# Reading a minibinder's interface with V-type sodium ATPase subunit E

The surface this binder covered was mostly helical, with hydrophobic side chains bordered by charged and polar ones. It belongs to subunit E of the V-type sodium ATPase from Carnobacterium.

Target sequence: MSDLKLLTDRLIENKKSEVQDKINEAEAEKEQLLAESAENLAEEKAKQIILIDSRLARKFEQDKHTLQINKRNQLLSEKQKVLTIVFNEAEKQMNQWTDSEFQQFLLAVLKQHKDSESIELIVGQESVNKVSNDWIDKVAKEVVNVQLSTKTISKKNGFILKKSGIQYNYLFDELVKDIKGQLVSSVSKQLFD

Starting binder, 63 residues: DDDETRERLIREAVELIKLMIMVAAAARGHDDDPPPPLLPPLMPIFKDKVDELARLVRAERRR

Predicted complex (target, then binder):
């Protein structure tokens, strides 16, 4: 009886020890898996923080660049308003030139065509009263061979010179348009920067 | 004061543009294909006038 009980108790204790070892192994494995998972999550968090910081730095630079562009565009808009006032007033003043001022400008232009054989002068309708056949005959023809056309250019100030099939446009609205275009295209960095 | 300064600057800028137009027009026809030339020496003076006007207008808006 004692030998059977002793053997049975030994078998039970051996089984308890075996089960406890498996429990300890399972807990150790669980603890290692949790530690590895925690390390992996910490590593992922660190990587995500770096990515978030990089993305925020890029957005800051994009917003800064956008703000600089908007400030420049606002300044350009104010300069354009000022330029519109200046060009409109300049054209208005040229349209209101006295006969003497108009004739001085016309003579300066005619002198640049002095070597031409024949020039037809076509005057804008709004400027026609600022020249006459008498003025052409007594003053302009002393400089260059010019004929005053019977044609005018409807609703325009200034004149056109026609020679050898080529038209030279000196209409005041076209002169203002041309100088405005040159200022915008040739020197926009200097004027609008 | 500021209104007088603005009107003076506009007047000066207008006179400069008229001068640039007249010189460009008088130089036209010098070559067979006469583009209107700019006068490089007058460009900085005109730019300074426009910049001063733009600063005055901007300062007035800030008030």
């Amino acid at each position: 009886m004692s030998d059977l009980k002793l053997l049975t108790d030994r078998l039970i204790e051996n089984k308890k020890s075996e089960v406890q070892d498996k429990i300890n192994e399972a807990e150790a494995e669980k603890e290692q898996l949790l530690a590895e998972s925690a390390e992996n999550l910490a590593e992922e968090k660190a990587k995500q923080i770096i990515l978030i910081d990089s993305r925020l730095a890029r957005k800051f630079e994009q917003d800064k660049h956008t703000l600089q562009i908007n400030k420049r565009n606002q300044l350009l808009s104010e300069k354009q308003k000022v330029l519109t006032i200046v060009f409109n007033e300049a054209e208005k003043q040229m349209n209101q030139w006295t006969d003497s001022e108009f004739q001085q400008f016309l003579l300066a232009v005619l002198k640049q065509h002095k070597d031409s054989e024949s020039i037809e002068l076509i005057v804008g309708q709004e400027s026609v009263n600022k020249v006459s056949n008498d003025w052409i005959d007594k003053v302009a023809k002393e400089v260059v061979n010019v004929q005053l056309s019977t044609k005018t250019i409807s609703k325009k100030n200034g004149f056109i010179l026609k020679k050898s099939g080529i038209q030279y446009n000196y209409l005041f609205d076209e002169l203002v348009k041309d100088i405005k275009g040159q200022l915008v295209s040739s020197v926009s960095k200097q004027l609008f920067d | 004061d500021d209104d007088e300064t603005r009107e003076r600057l506009i007047r000066e800028a207008v006179e400069l543009i008229k001068l640039m137009i007249m010189v460009a027009a008088a130089a036209r026809g010098h070559d067979d294909d006469p583009p209107p030339p700019l006068l490089p020496p007058l460009m900085p003076i005109f730019k300074d006038k426009v910049d001063e006007l733009a600063r005055l207008v901007r300062a007035e808006r800030r008030r």

The binder's first helix lay across target residues including F87, A90, M94 and F105, while its second ran from L183 toward K79 and E78. All structures and effects on binding here were computed, so however reasonable they look, none is a measurement. Each variant was made from, and compared with, the current lead, initially the starting design.

## 1. A26I

A26, in the binder's first helix, only grazed the target's Q112. Isoleucine was predicted to strengthen binding, and this variant became the current lead. I26 rested against both A108 and Q112, probably filling space that alanine had left empty.

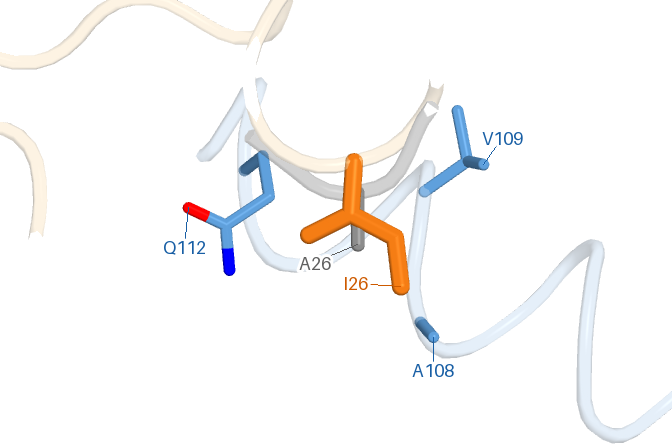
A26I beside the target's A108, V109 and Q112, with the old side chain gray, the new one orange and target residues blue. These views use one predicted model apiece and draw its polar contacts as dashes; some don't hold up in repeat predictions, and the text doesn't count them.

## 2. D51P

In the second helix, D51 formed a salt bridge with the target's K79. With proline, predicted binding was much weaker, and the change was dropped. P51 held no lasting contact, and the binder's M43, V50 and A54 each lost one. Besides removing the charge, proline may have distorted the helix.

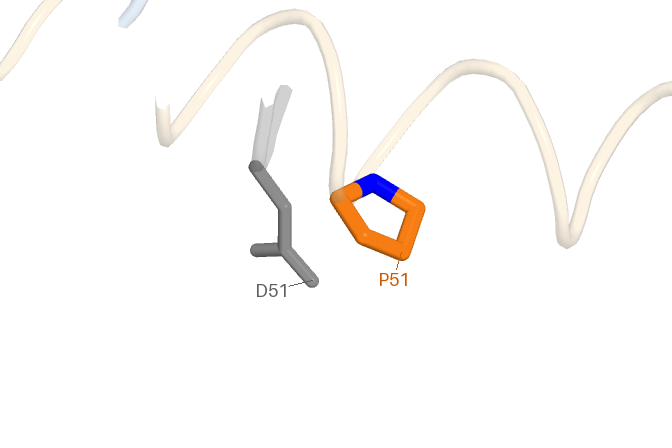
D51P, with the old binder laid onto the new pose and no target residue close enough to draw.

## 3. I17V

I17, in the first helix, touched the target's V86, F87 and A90. Valine left predicted binding about the same and was not kept. V17 lost V86 but retained the other two, suggesting that isoleucine's extra carbon was dispensable.

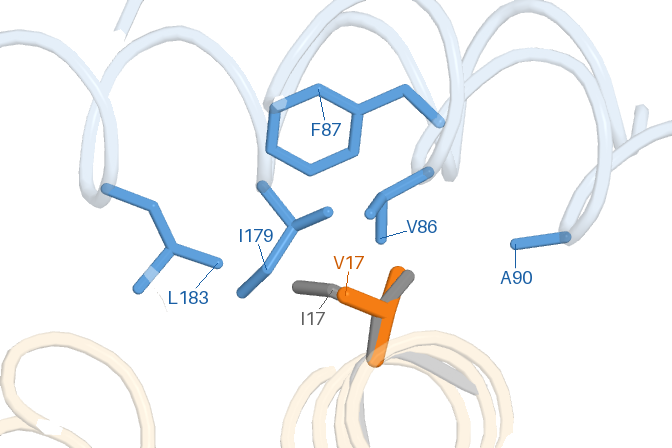
I17V with the target's V86, F87, A90, I179 and L183.

## 4. M43K

The second helix's M43 leaned on the target's L183. Lysine was predicted to weaken binding greatly, so methionine stayed. K43 found no steady partner in this model, perhaps because its charged tip suited a leucine neighbor poorly.

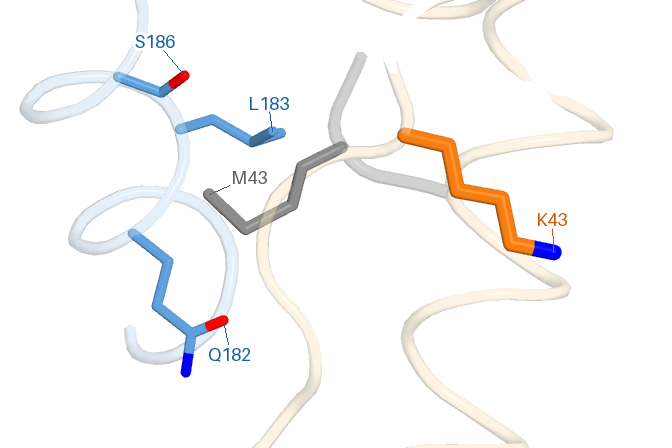
M43K near the target's Q182, L183 and S186.

## 5. I26Y/H30V

I26 met the target's A108 and Q112, while the binder's loop residue H30 brushed Q112. Together the changes made little difference to predicted binding, and neither was adopted. Y26 additionally reached F105 and V109, whereas V30 had no persistent contact. A gain may have offset a loss, but the effects could not be separated.

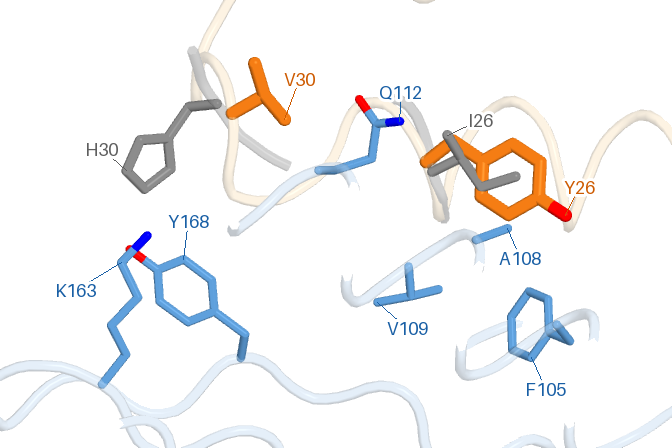
I26Y/H30V with the target's F105, A108, V109, Q112, K163 and Y168.

## 6. I17E

Glutamate replaced I17 where it lay against the target's V86, F87 and A90. Predicted binding became far weaker, and the current lead stood. The variant could not be placed reliably, so its contacts were unknown. Burying a negative charge among these nonpolar residues would plausibly be costly.

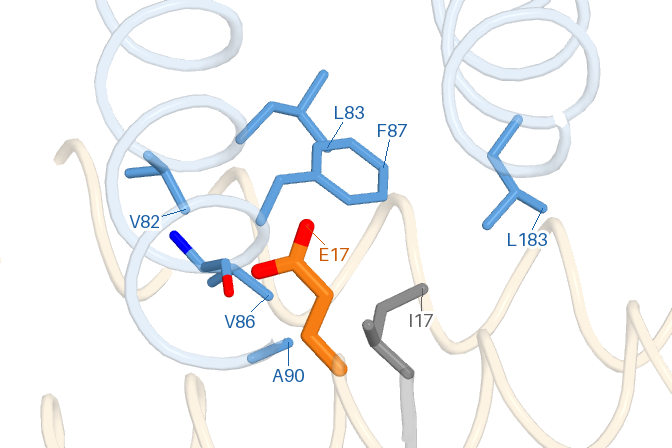
I17E laid onto the earlier design's pose, with the target's V82, L83, V86, F87, A90 and L183.

## 7. I26W

Tryptophan took the place of I26, next to the target's A108 and Q112. This was predicted to weaken binding and was discarded. W26 kept only Q112. Since tyrosine had been accommodated alongside H30V, the trouble may have been the shape of the larger double ring.

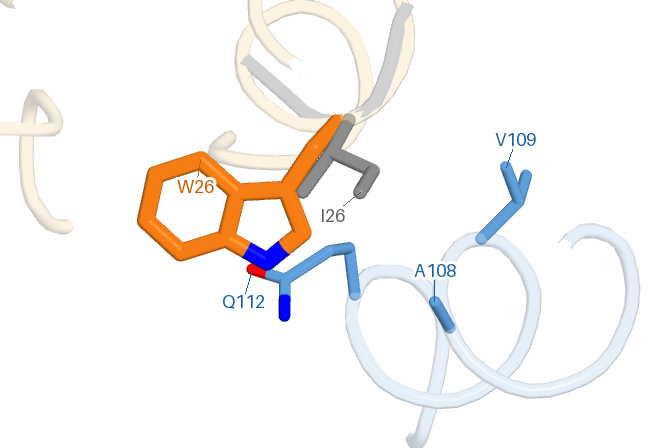
I26W beside the target's A108, V109 and Q112.

## 8. I21F

From the first helix, I21 nestled among the target's M94, L175, V176 and I179. Phenylalanine gave much weaker predicted binding, so I21 remained. No dependable arrangement of the complex emerged. A rigid ring was probably too bulky for a pocket that isoleucine already filled.

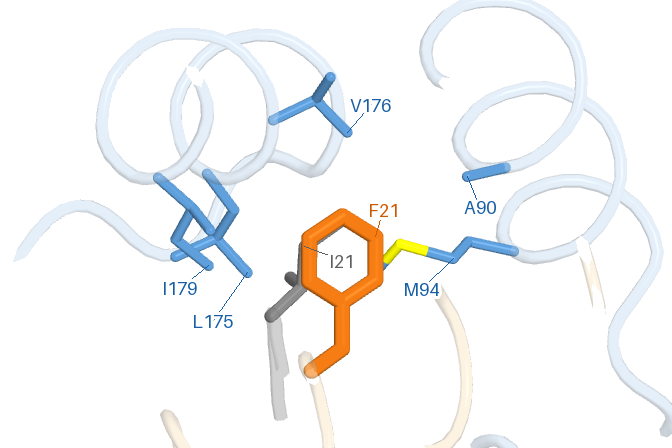
I21F among the target's A90, M94, L175, V176 and I179.

## 9. V14A

V14, in the first helix, contacted the target's V86, E89 and A90. Predicted binding was essentially unchanged with alanine, and the current lead kept valine. A14 gave up V86, and contacts elsewhere came and went, possibly balancing out.

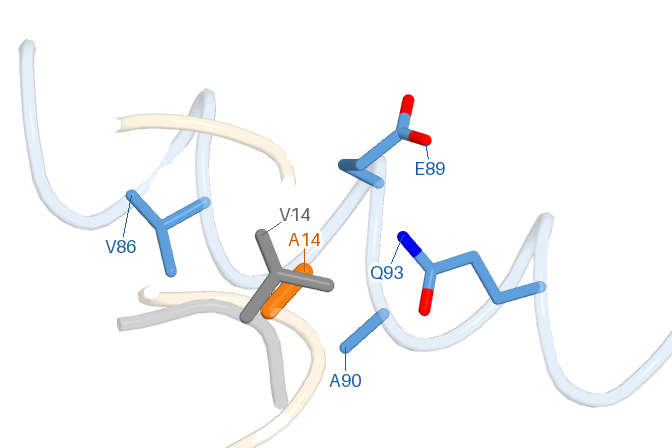
V14A with the target's V86, E89, A90 and Q93.

## 10. F46V

The second helix's F46 spanned the target's L83 and L183. Shrinking it to valine was predicted to weaken binding, and the change went no further. V46 touched L183 alone, apparently too short to bridge both leucines.

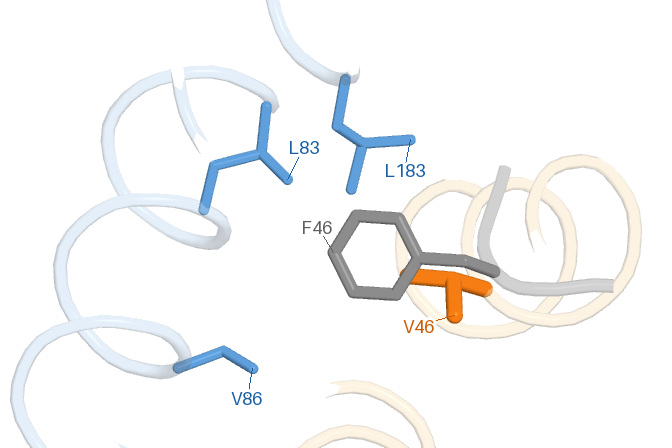
F46V with the target's L83, V86 and L183.

## 11. I17T

Threonine replaced I17, the neighbor of the target's V86, F87 and A90. Predicted binding was stronger, making this the current lead, with A26I retained. T17 kept F87 and A90, while the binder's F46 and K47 gained V187. Valine has a similar shape and had brought no benefit, so the hydroxyl or a small repositioning may have mattered. The contacts did not settle which.

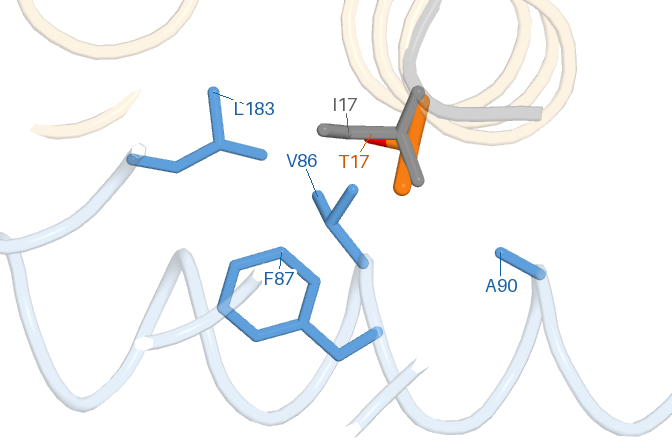
I17T with the target's V86, F87, A90 and L183.

## 12. V14Q/K47Y

V14 touched the target's V86, E89 and A90, and the second helix's K47 lay along V187 and Q190. The pair was predicted to weaken binding sharply and was set aside. The variant's position on the target was uncertain. Either larger side chain might have crowded the interface, but neither was tested alone.

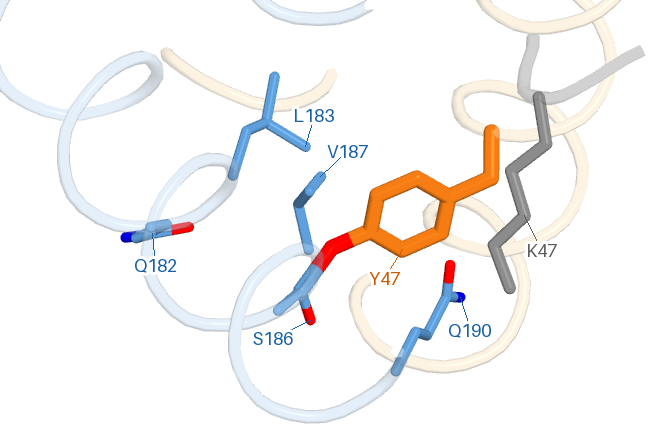
K47Y near the target's Q182, L183, S186, V187 and Q190.

## 13. L53Q/R61K

In the second helix, L53 covered the target's V82, and R61 made a salt bridge with E78 close to the like-charged K81. Predicted binding was weaker, so both original residues stayed. Q53 and K61 preserved these same partners, leaving the decline unexplained by the contacts. Glutamine may have covered valine less favorably, or lysine paired less well.

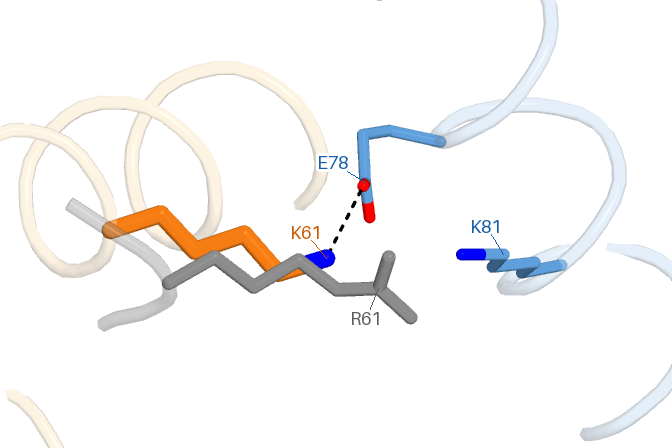
R61K with the target's E78 and K81.

## 14. K18N

K18, in the first helix, stretched along the target's A90, Q93 and M94 and hydrogen-bonded to Q93. Asparagine was predicted to weaken binding substantially and was not carried forward. N18 scarcely reached those residues and lost the hydrogen bond. Lysine's length probably served both to cover the surface and to deliver its amino group.

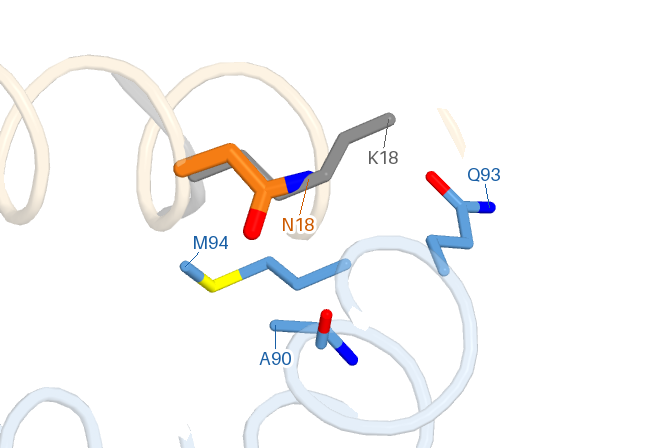
K18N with the target's A90, Q93 and M94.

## 15. L53Y

Tyrosine replaced L53 over the target's V82. Predicted binding hardly moved, and the current lead was unchanged. Y53 still touched only V82, suggesting that there was room for a ring but little for it to gain.

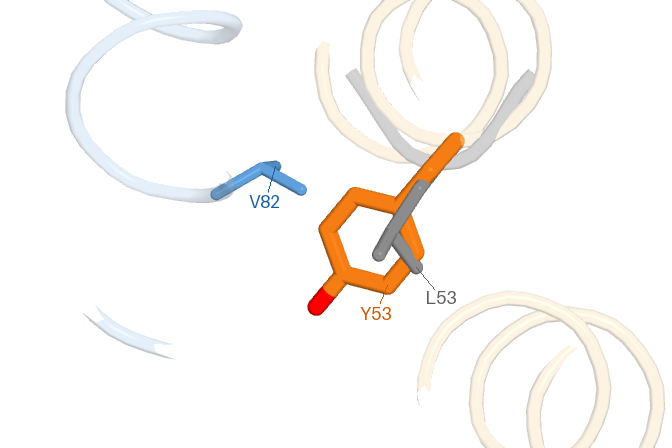
L53Y beside the target's V82.

## 16. V57A/R58H

Late in the second helix, V57 skimmed the target's E78 and V82, and R58 skimmed L75. The combination was predicted to strengthen binding and became the current lead. A57 settled against E78, and H58 against Q74 and L75. The smaller side chains may have let this end sit closer, though neither change could be credited alone.

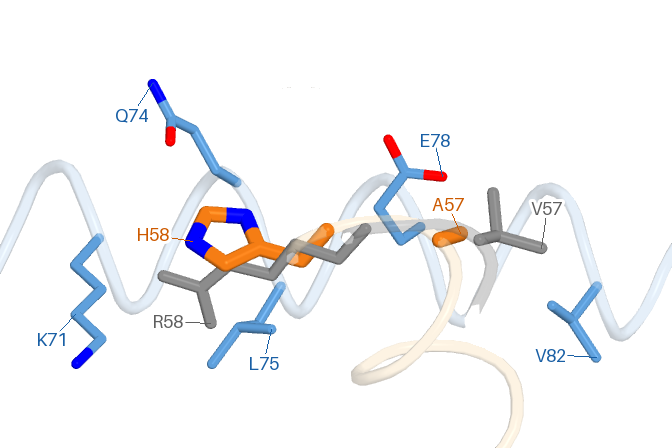
V57A/R58H with the target's K71, Q74, L75, E78 and V82.

## 17. M43K/A54I

M43 contacted the target's L183, and A54, further along the same helix, met E78 and K79. Predicted binding was weaker, and the variant was passed over. This time K43 did touch L183, while I54 kept only K79, and the binder's V50, A57 and H58 each lost a contact. Isoleucine may have propped the helix away, but M43K had been unfavorable alone in an earlier lead and could also have been responsible.

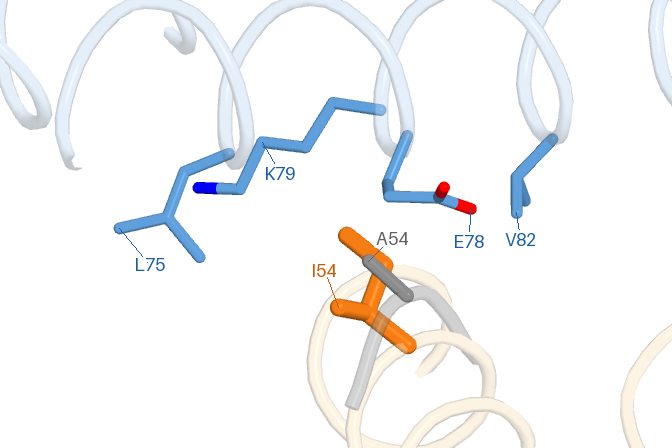
A54I with the target's L75, E78, K79 and V82.

## The final design

The best design was variant 16, carrying I17T/A26I/V57A/R58H. Its predicted binding was much stronger than the starting design's, and its interface was modelled with confidence.

Final sequence: DDDETRERLIREAVELTKLMIMVAAIARGHDDDPPPPLLPPLMPIFKDKVDELARLAHAERRR

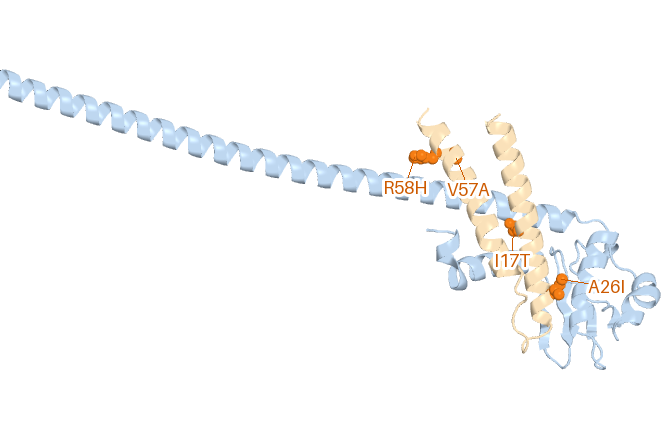
The final complex, with the target pale blue, the binder pale orange and side chains that differ from the start as orange spheres.

## What this target wants from a binder

On the binder's first helix, the predictions favored isoleucine at 21 for the target's M94, L175, V176 and I179, and a long lysine at 18 to reach Q93. Position 17 did best with small, uncharged threonine against F87 and A90, and position 26 with isoleucine against A108 and Q112.

On the second helix, they favored methionine at 43 by the target's L183, a large hydrophobic residue at 46 to reach L83, and aspartate at 51 opposite K79. Alanine at 57 and histidine at 58 were favored as a pair. Alanine at 14 and tyrosine at 53 were each tolerated without predicted gain.

The predictions argued against glutamate at 17, lysine at 43, phenylalanine at 21, tryptophan at 26, proline at 51, and shortening the side chains at 18 or 46.